Side-chain replacements in a nanobody against Gene 19 protein

The target is Gene 19 protein from a Mycobacterium phage.

Target sequence: MAYATADDVVTLWAKEPEPEVMALIERRLEQVERMIRRRIPDLDARVSSDIFRADLIDIEADAVLRLVRNPEGYLSETDGAYTYQLQADLSQGKLVILDEEWTTLGVNRLSRMSTLVPNIVMPT

Starting nanobody, numbered sequentially rather than by an antibody scheme: QLQLVESGGGLVQAGGSMRLSCAASRNIRLPRMGWHRQAPGKQRELVAKISGDRTVYADSVKGRFTISRDNTKNTVYLQMNSLKVEDTAVYYCAAKPFGGPHDYWGQGTQVTVSS

All structures and binding effects here are computed rather than measured, and may be mistaken.

1. The first variant combines F98W and Y104H in the binder's CDR3. In the starting design, which is the initial reference, F98 rests against target L12, W13, L65 and R69, while Y104 has no lasting contact. Predicted affinity is essentially unchanged, and neither replacement is kept. W98 retains target L12 and L65 but exchanges W13 and R69 for N70, P71, Y74 and L75, while H104 stays unengaged. Contacts elsewhere are both gained and lost, and the losses may offset the reach of the larger ring.

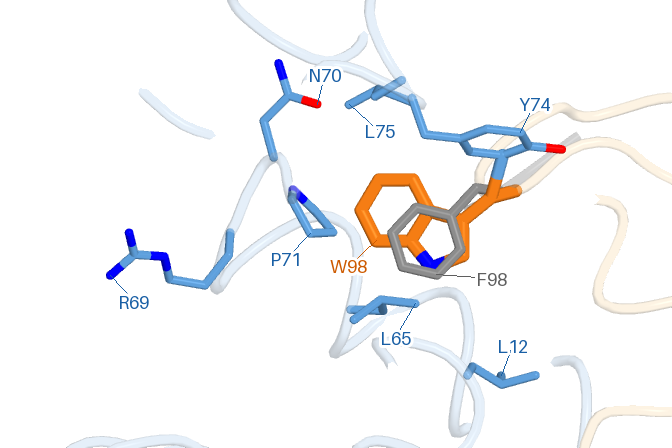
F98W with target L12, L65, P71 and Y74, showing the old side chain in gray, the new one in orange and target residues in blue. In every panel, a dashed line is a polar contact in that particular model; the description keeps to bonds found in a majority of the models.

2. R29H in CDR1 is paired with P97G in CDR3. R29 hydrogen-bonds to the backbone of target T11 and L12 and lies against A14; P97 has no stable partner. The result is a predicted gain, and this variant becomes the reference. H29 keeps the bond to target L12, and G97 remains unengaged. The nanobody shifts, bringing its F98 onto target P71. Glycine's flexibility may let the loop settle better, but the effects of the two replacements cannot be separated.

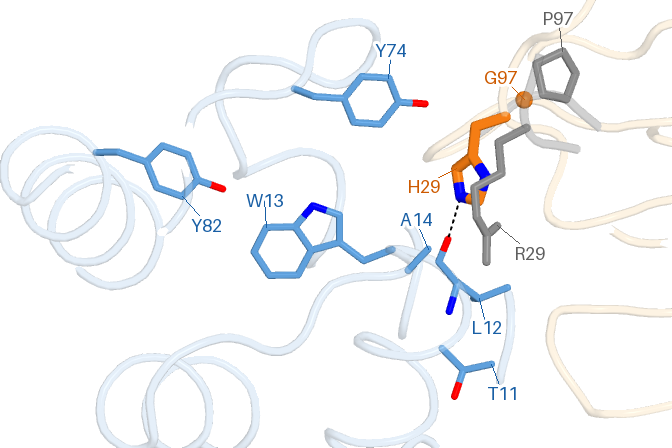
R29H and P97G with target T11, L12, A14, Y74 and Y82.

3. This variant carries R54F in CDR2 and F98L. R54 forms a salt bridge with target D8 and leans on I57, while F98 sits against target W13, L65 and P71. Predicted affinity holds level, so the reference stands. In a shifted pose, F54 meets target A54 and I57, and L98 meets target L12, W13, R69 and Y84. New nonpolar contacts may compensate for the lost salt bridge.

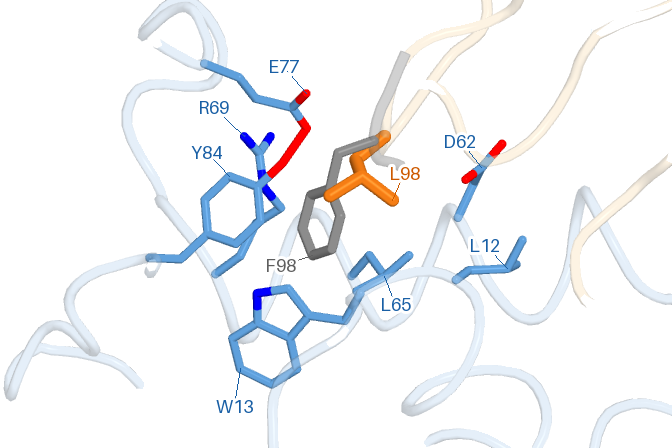
F98L with target L12, W13, R69 and Y84, with the old binder overlaid on the new pose.

4. P101N replaces a CDR3 proline that lies against target L98 and E100. It is predicted to stabilize the complex and joins H29 and G97 in the reference. N101 only grazes target R66, and binder D53 loses its packing against target T11, so the contacts do not explain the gain. One possibility is that the loop benefits from shedding proline's backbone constraint.

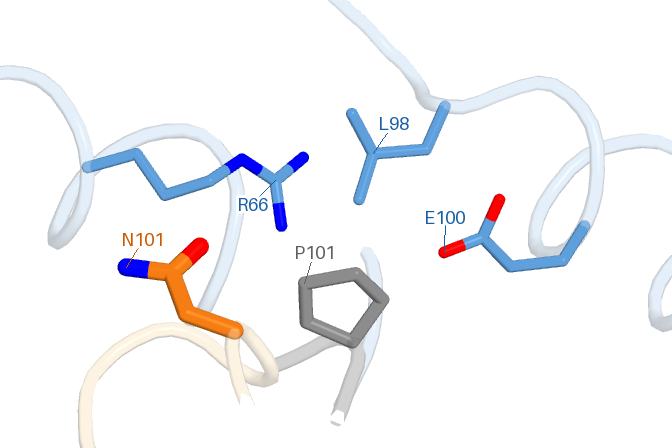
P101N with target R66, L98 and E100.

5. G52T in CDR2 comes with F98T. G52 lightly brushes target T11 and L12, and F98 covers target W13, L65 and P71. Predicted affinity decreases sharply, and both are discarded. T52 presses against target T11 and L12. T98 keeps target W13 and L65 and adds hydrogen bonds to L12 and E72, while binder V56 loses target D50 and A54. A branched side chain may fit poorly where glycine sat, though either replacement could be responsible. Extra hydrogen bonds do not guarantee a predicted gain.

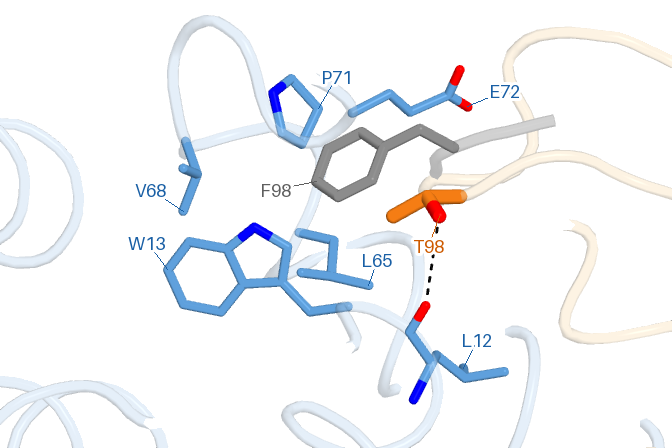
F98T with target L12, W13, L65, P71 and E72.

6. K49H in CDR2 accompanies F98L. K49 makes salt bridges with target D55 and D58, and F98 touches target W13, L65 and P71. The pair brings a predicted loss and is not retained. L98 preserves the phenylalanine's partners, but H49 scarcely reaches the aspartates, and binder L46 loses target I51. The broken salt bridges are the likeliest cause, since histidine is shorter than lysine and mostly uncharged, although K49H is not tested alone.

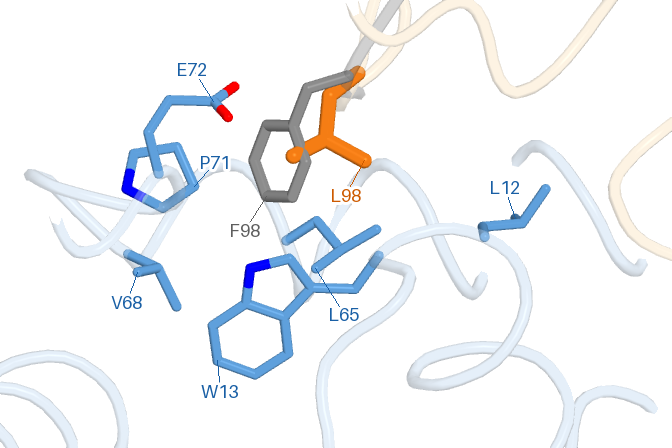
F98L with target W13, L65 and P71.

7. G97P and N101P restore the starting CDR3 prolines. G97 has no persistent contact, and N101 only skims target R66. Together the replacements are predicted to destabilize the complex greatly, so G97 and N101 stay. The pose moves, with P97 against target Y82 and P101 against Y82 and Y84. Binder R32, L46 and F98 lose target L12, I51 and P71, respectively. A stiffer loop may draw the nanobody away from those contacts, which agrees with variants 2 and 4.

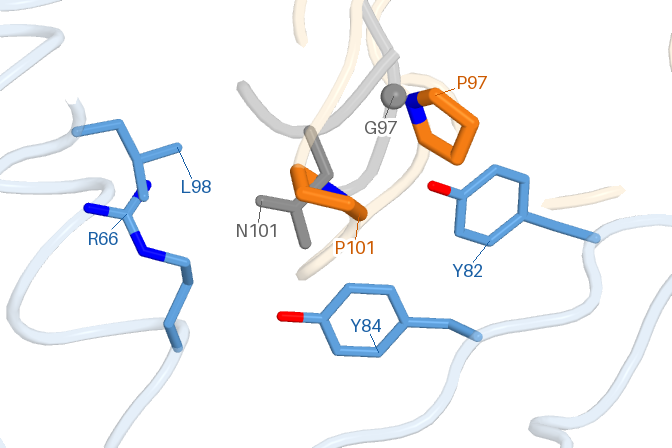
G97P and N101P with target R66, Y82, Y84 and L98.

8. H29E is combined with F98L. In the reference, H29 bonds to the backbone of target L12 and touches A14, while F98 meets target W13, L65 and P71. Neither a gain nor a loss is predicted, and the reference remains. E29 has no steady partner, and L98 contacts target L12 and W13. A new bond from the backbone of binder G99 to target D62 may help balance what is lost.

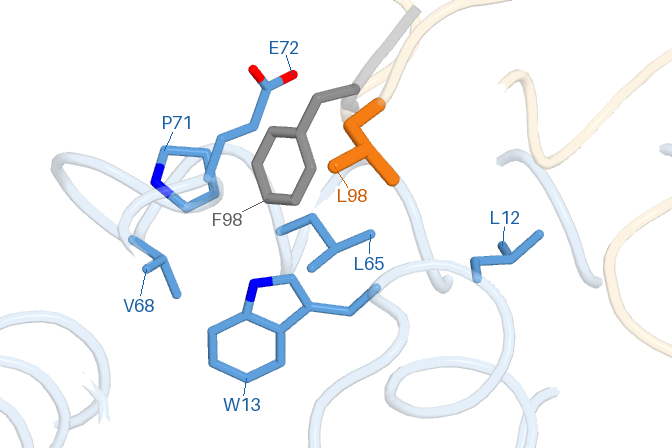
F98L with target L12, W13, L65 and P71.

9. R54Y replaces the arginine that pairs with target D8 and rests on I57. Predicted affinity hardly moves, and R54 is kept. Y54 makes only glancing contact with target I57 and D58. Binder S51 loses its bond to target D58, while the backbone of binder G100 gains one to target D62. As in variant 3, the D8 salt bridge appears dispensable.

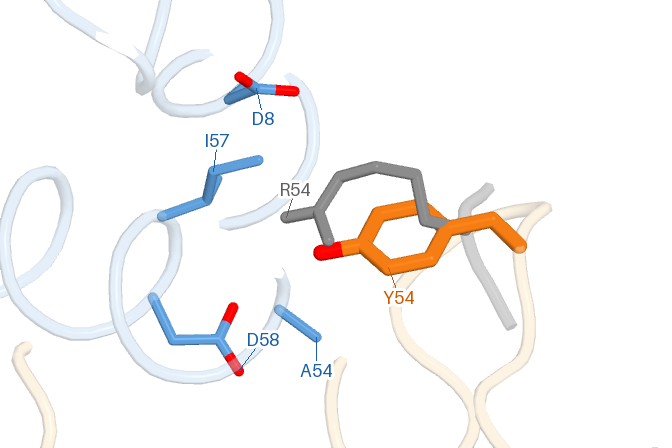
R54Y with target D8, A54, I57 and D58.

10. This variant makes H29K and, in CDR2, D53G. H29 engages target L12 and A14, whereas D53 just reaches target T11. The complex is predicted to be about as stable as before, so neither is adopted. K29 merely brushes target A14, and G53 remains marginal at T11. Together with variant 8, this suggests that the histidine's hydrogen bond is not essential.

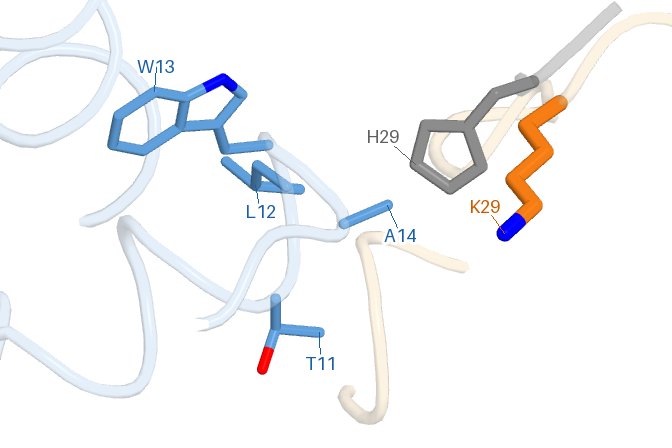
H29K with target T11, L12, W13 and A14.

11. F98E puts a carboxylate in place of the ring that contacts target W13, L65 and P71. Predicted affinity stays about the same, and F98 remains in the reference. E98 keeps only target L65 and sits near the similarly charged target E72. That chemistry looks unfavorable, and added contacts, such as binder N101 against target R66, do not clearly explain why it is tolerated.

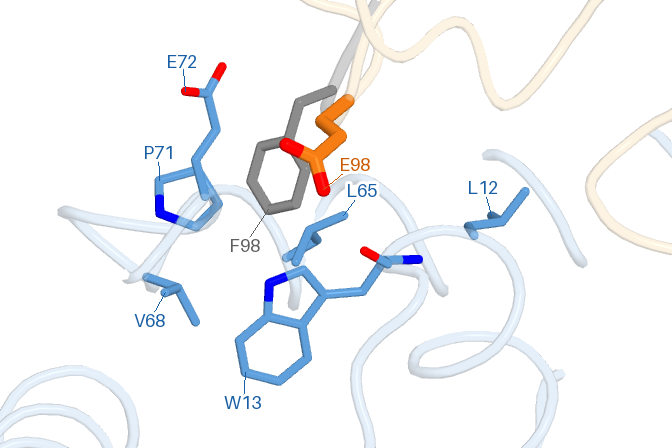
F98E with target W13, L65, P71 and E72.

12. F98I introduces a branched aliphatic side chain where phenylalanine meets target W13, L65 and P71. No appreciable change in affinity is predicted, and the replacement is set aside. I98 lies against target L65, P71 and E72. This position apparently does not require an aromatic ring.

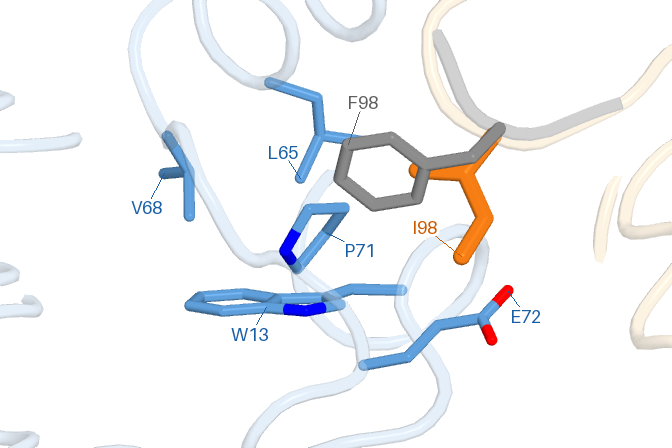
F98I with target W13, L65, P71 and E72.

13. Y57L changes a CDR2 tyrosine that has only faint contact with target I51. The variant roughly matches the reference in predicted affinity and does not displace it. L57 is just as peripheral, which probably explains why the side chain matters little.

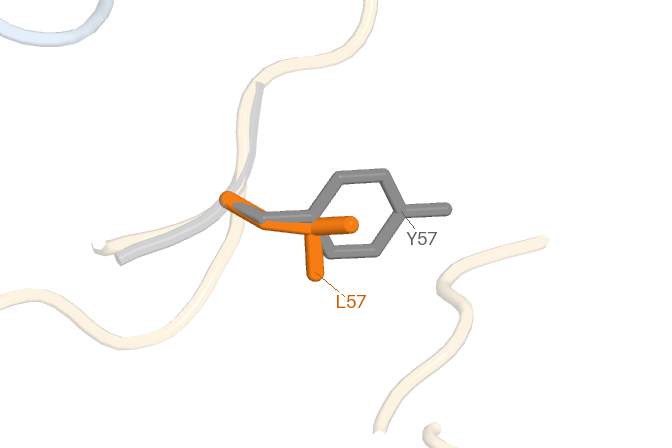
Y57L, with no target residue near enough to be drawn.

14. R32Y in CDR1 is paired with D53Q. R32 lies against target L12 and forms a salt bridge with D62; D53 grazes target T11. Predicted affinity increases, and the variant becomes the reference. Y32 fits against target L12, D58 and D62 and hydrogen-bonds to D62, while Q53 still hardly meets T11. Tyrosine may supply broader packing while keeping a polar bond, and removing the charge of D53 may suit this acidic surface. Neither effect is isolated.

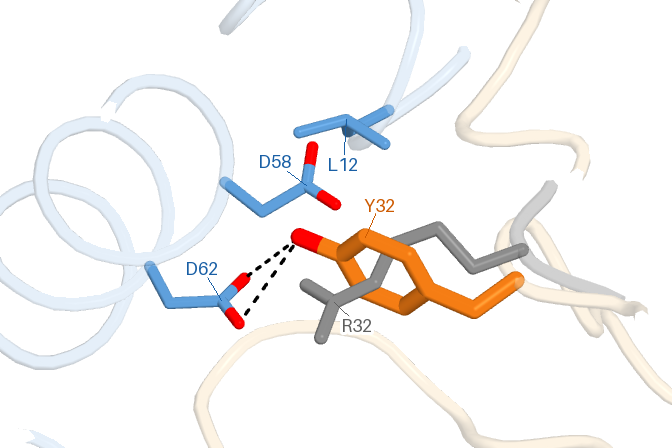
R32Y with target L12, D58 and D62.

The best design overall is variant 14, which carries R29H, R32Y, D53Q, P97G and P101N. It shows a large predicted gain over the start, with moderate confidence in the modelled interface.

Final sequence: QLQLVESGGGLVQAGGSMRLSCAASRNIHLPYMGWHRQAPGKQRELVAKISGQRTVYADSVKGRFTISRDNTKNTVYLQMNSLKVEDTAVYYCAAKGFGGNHDYWGQGTQVTVSS

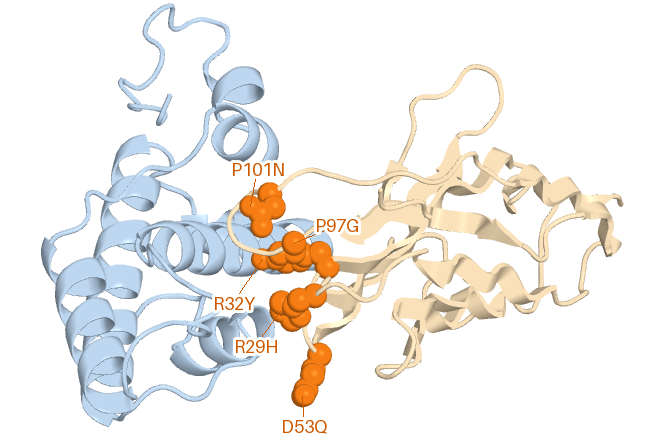
The whole final complex, with the target in pale blue, the binder in pale orange and side chains that differ from the start as orange spheres.

The predictions favor a binder that complements the target's aspartates while covering the nonpolar residues beside them. Positive charge appears valuable at binder K49, which pairs with target D55 and D58. In the final model, binder S51 and R54 also engage target D58, K62 pairs with target D50, and K96 pairs with target D62. Tyrosine at binder position 32, favored together with a neutral Q53, offers both packing and a hydrogen bond. Binder P31 covers target L12, and binder L46 and V56 cover target I51.

In CDR3, the predictions favor glycine at 97 and asparagine at 101. Binder F98 covers target W13, L65 and P71, although isoleucine and even glutamate do about as well, and binder positions 29, 54 and 57 also accept some variety. The changes to avoid are those seen with predicted losses: prolines at 97 and 101, G52T together with F98T, and K49H together with F98L.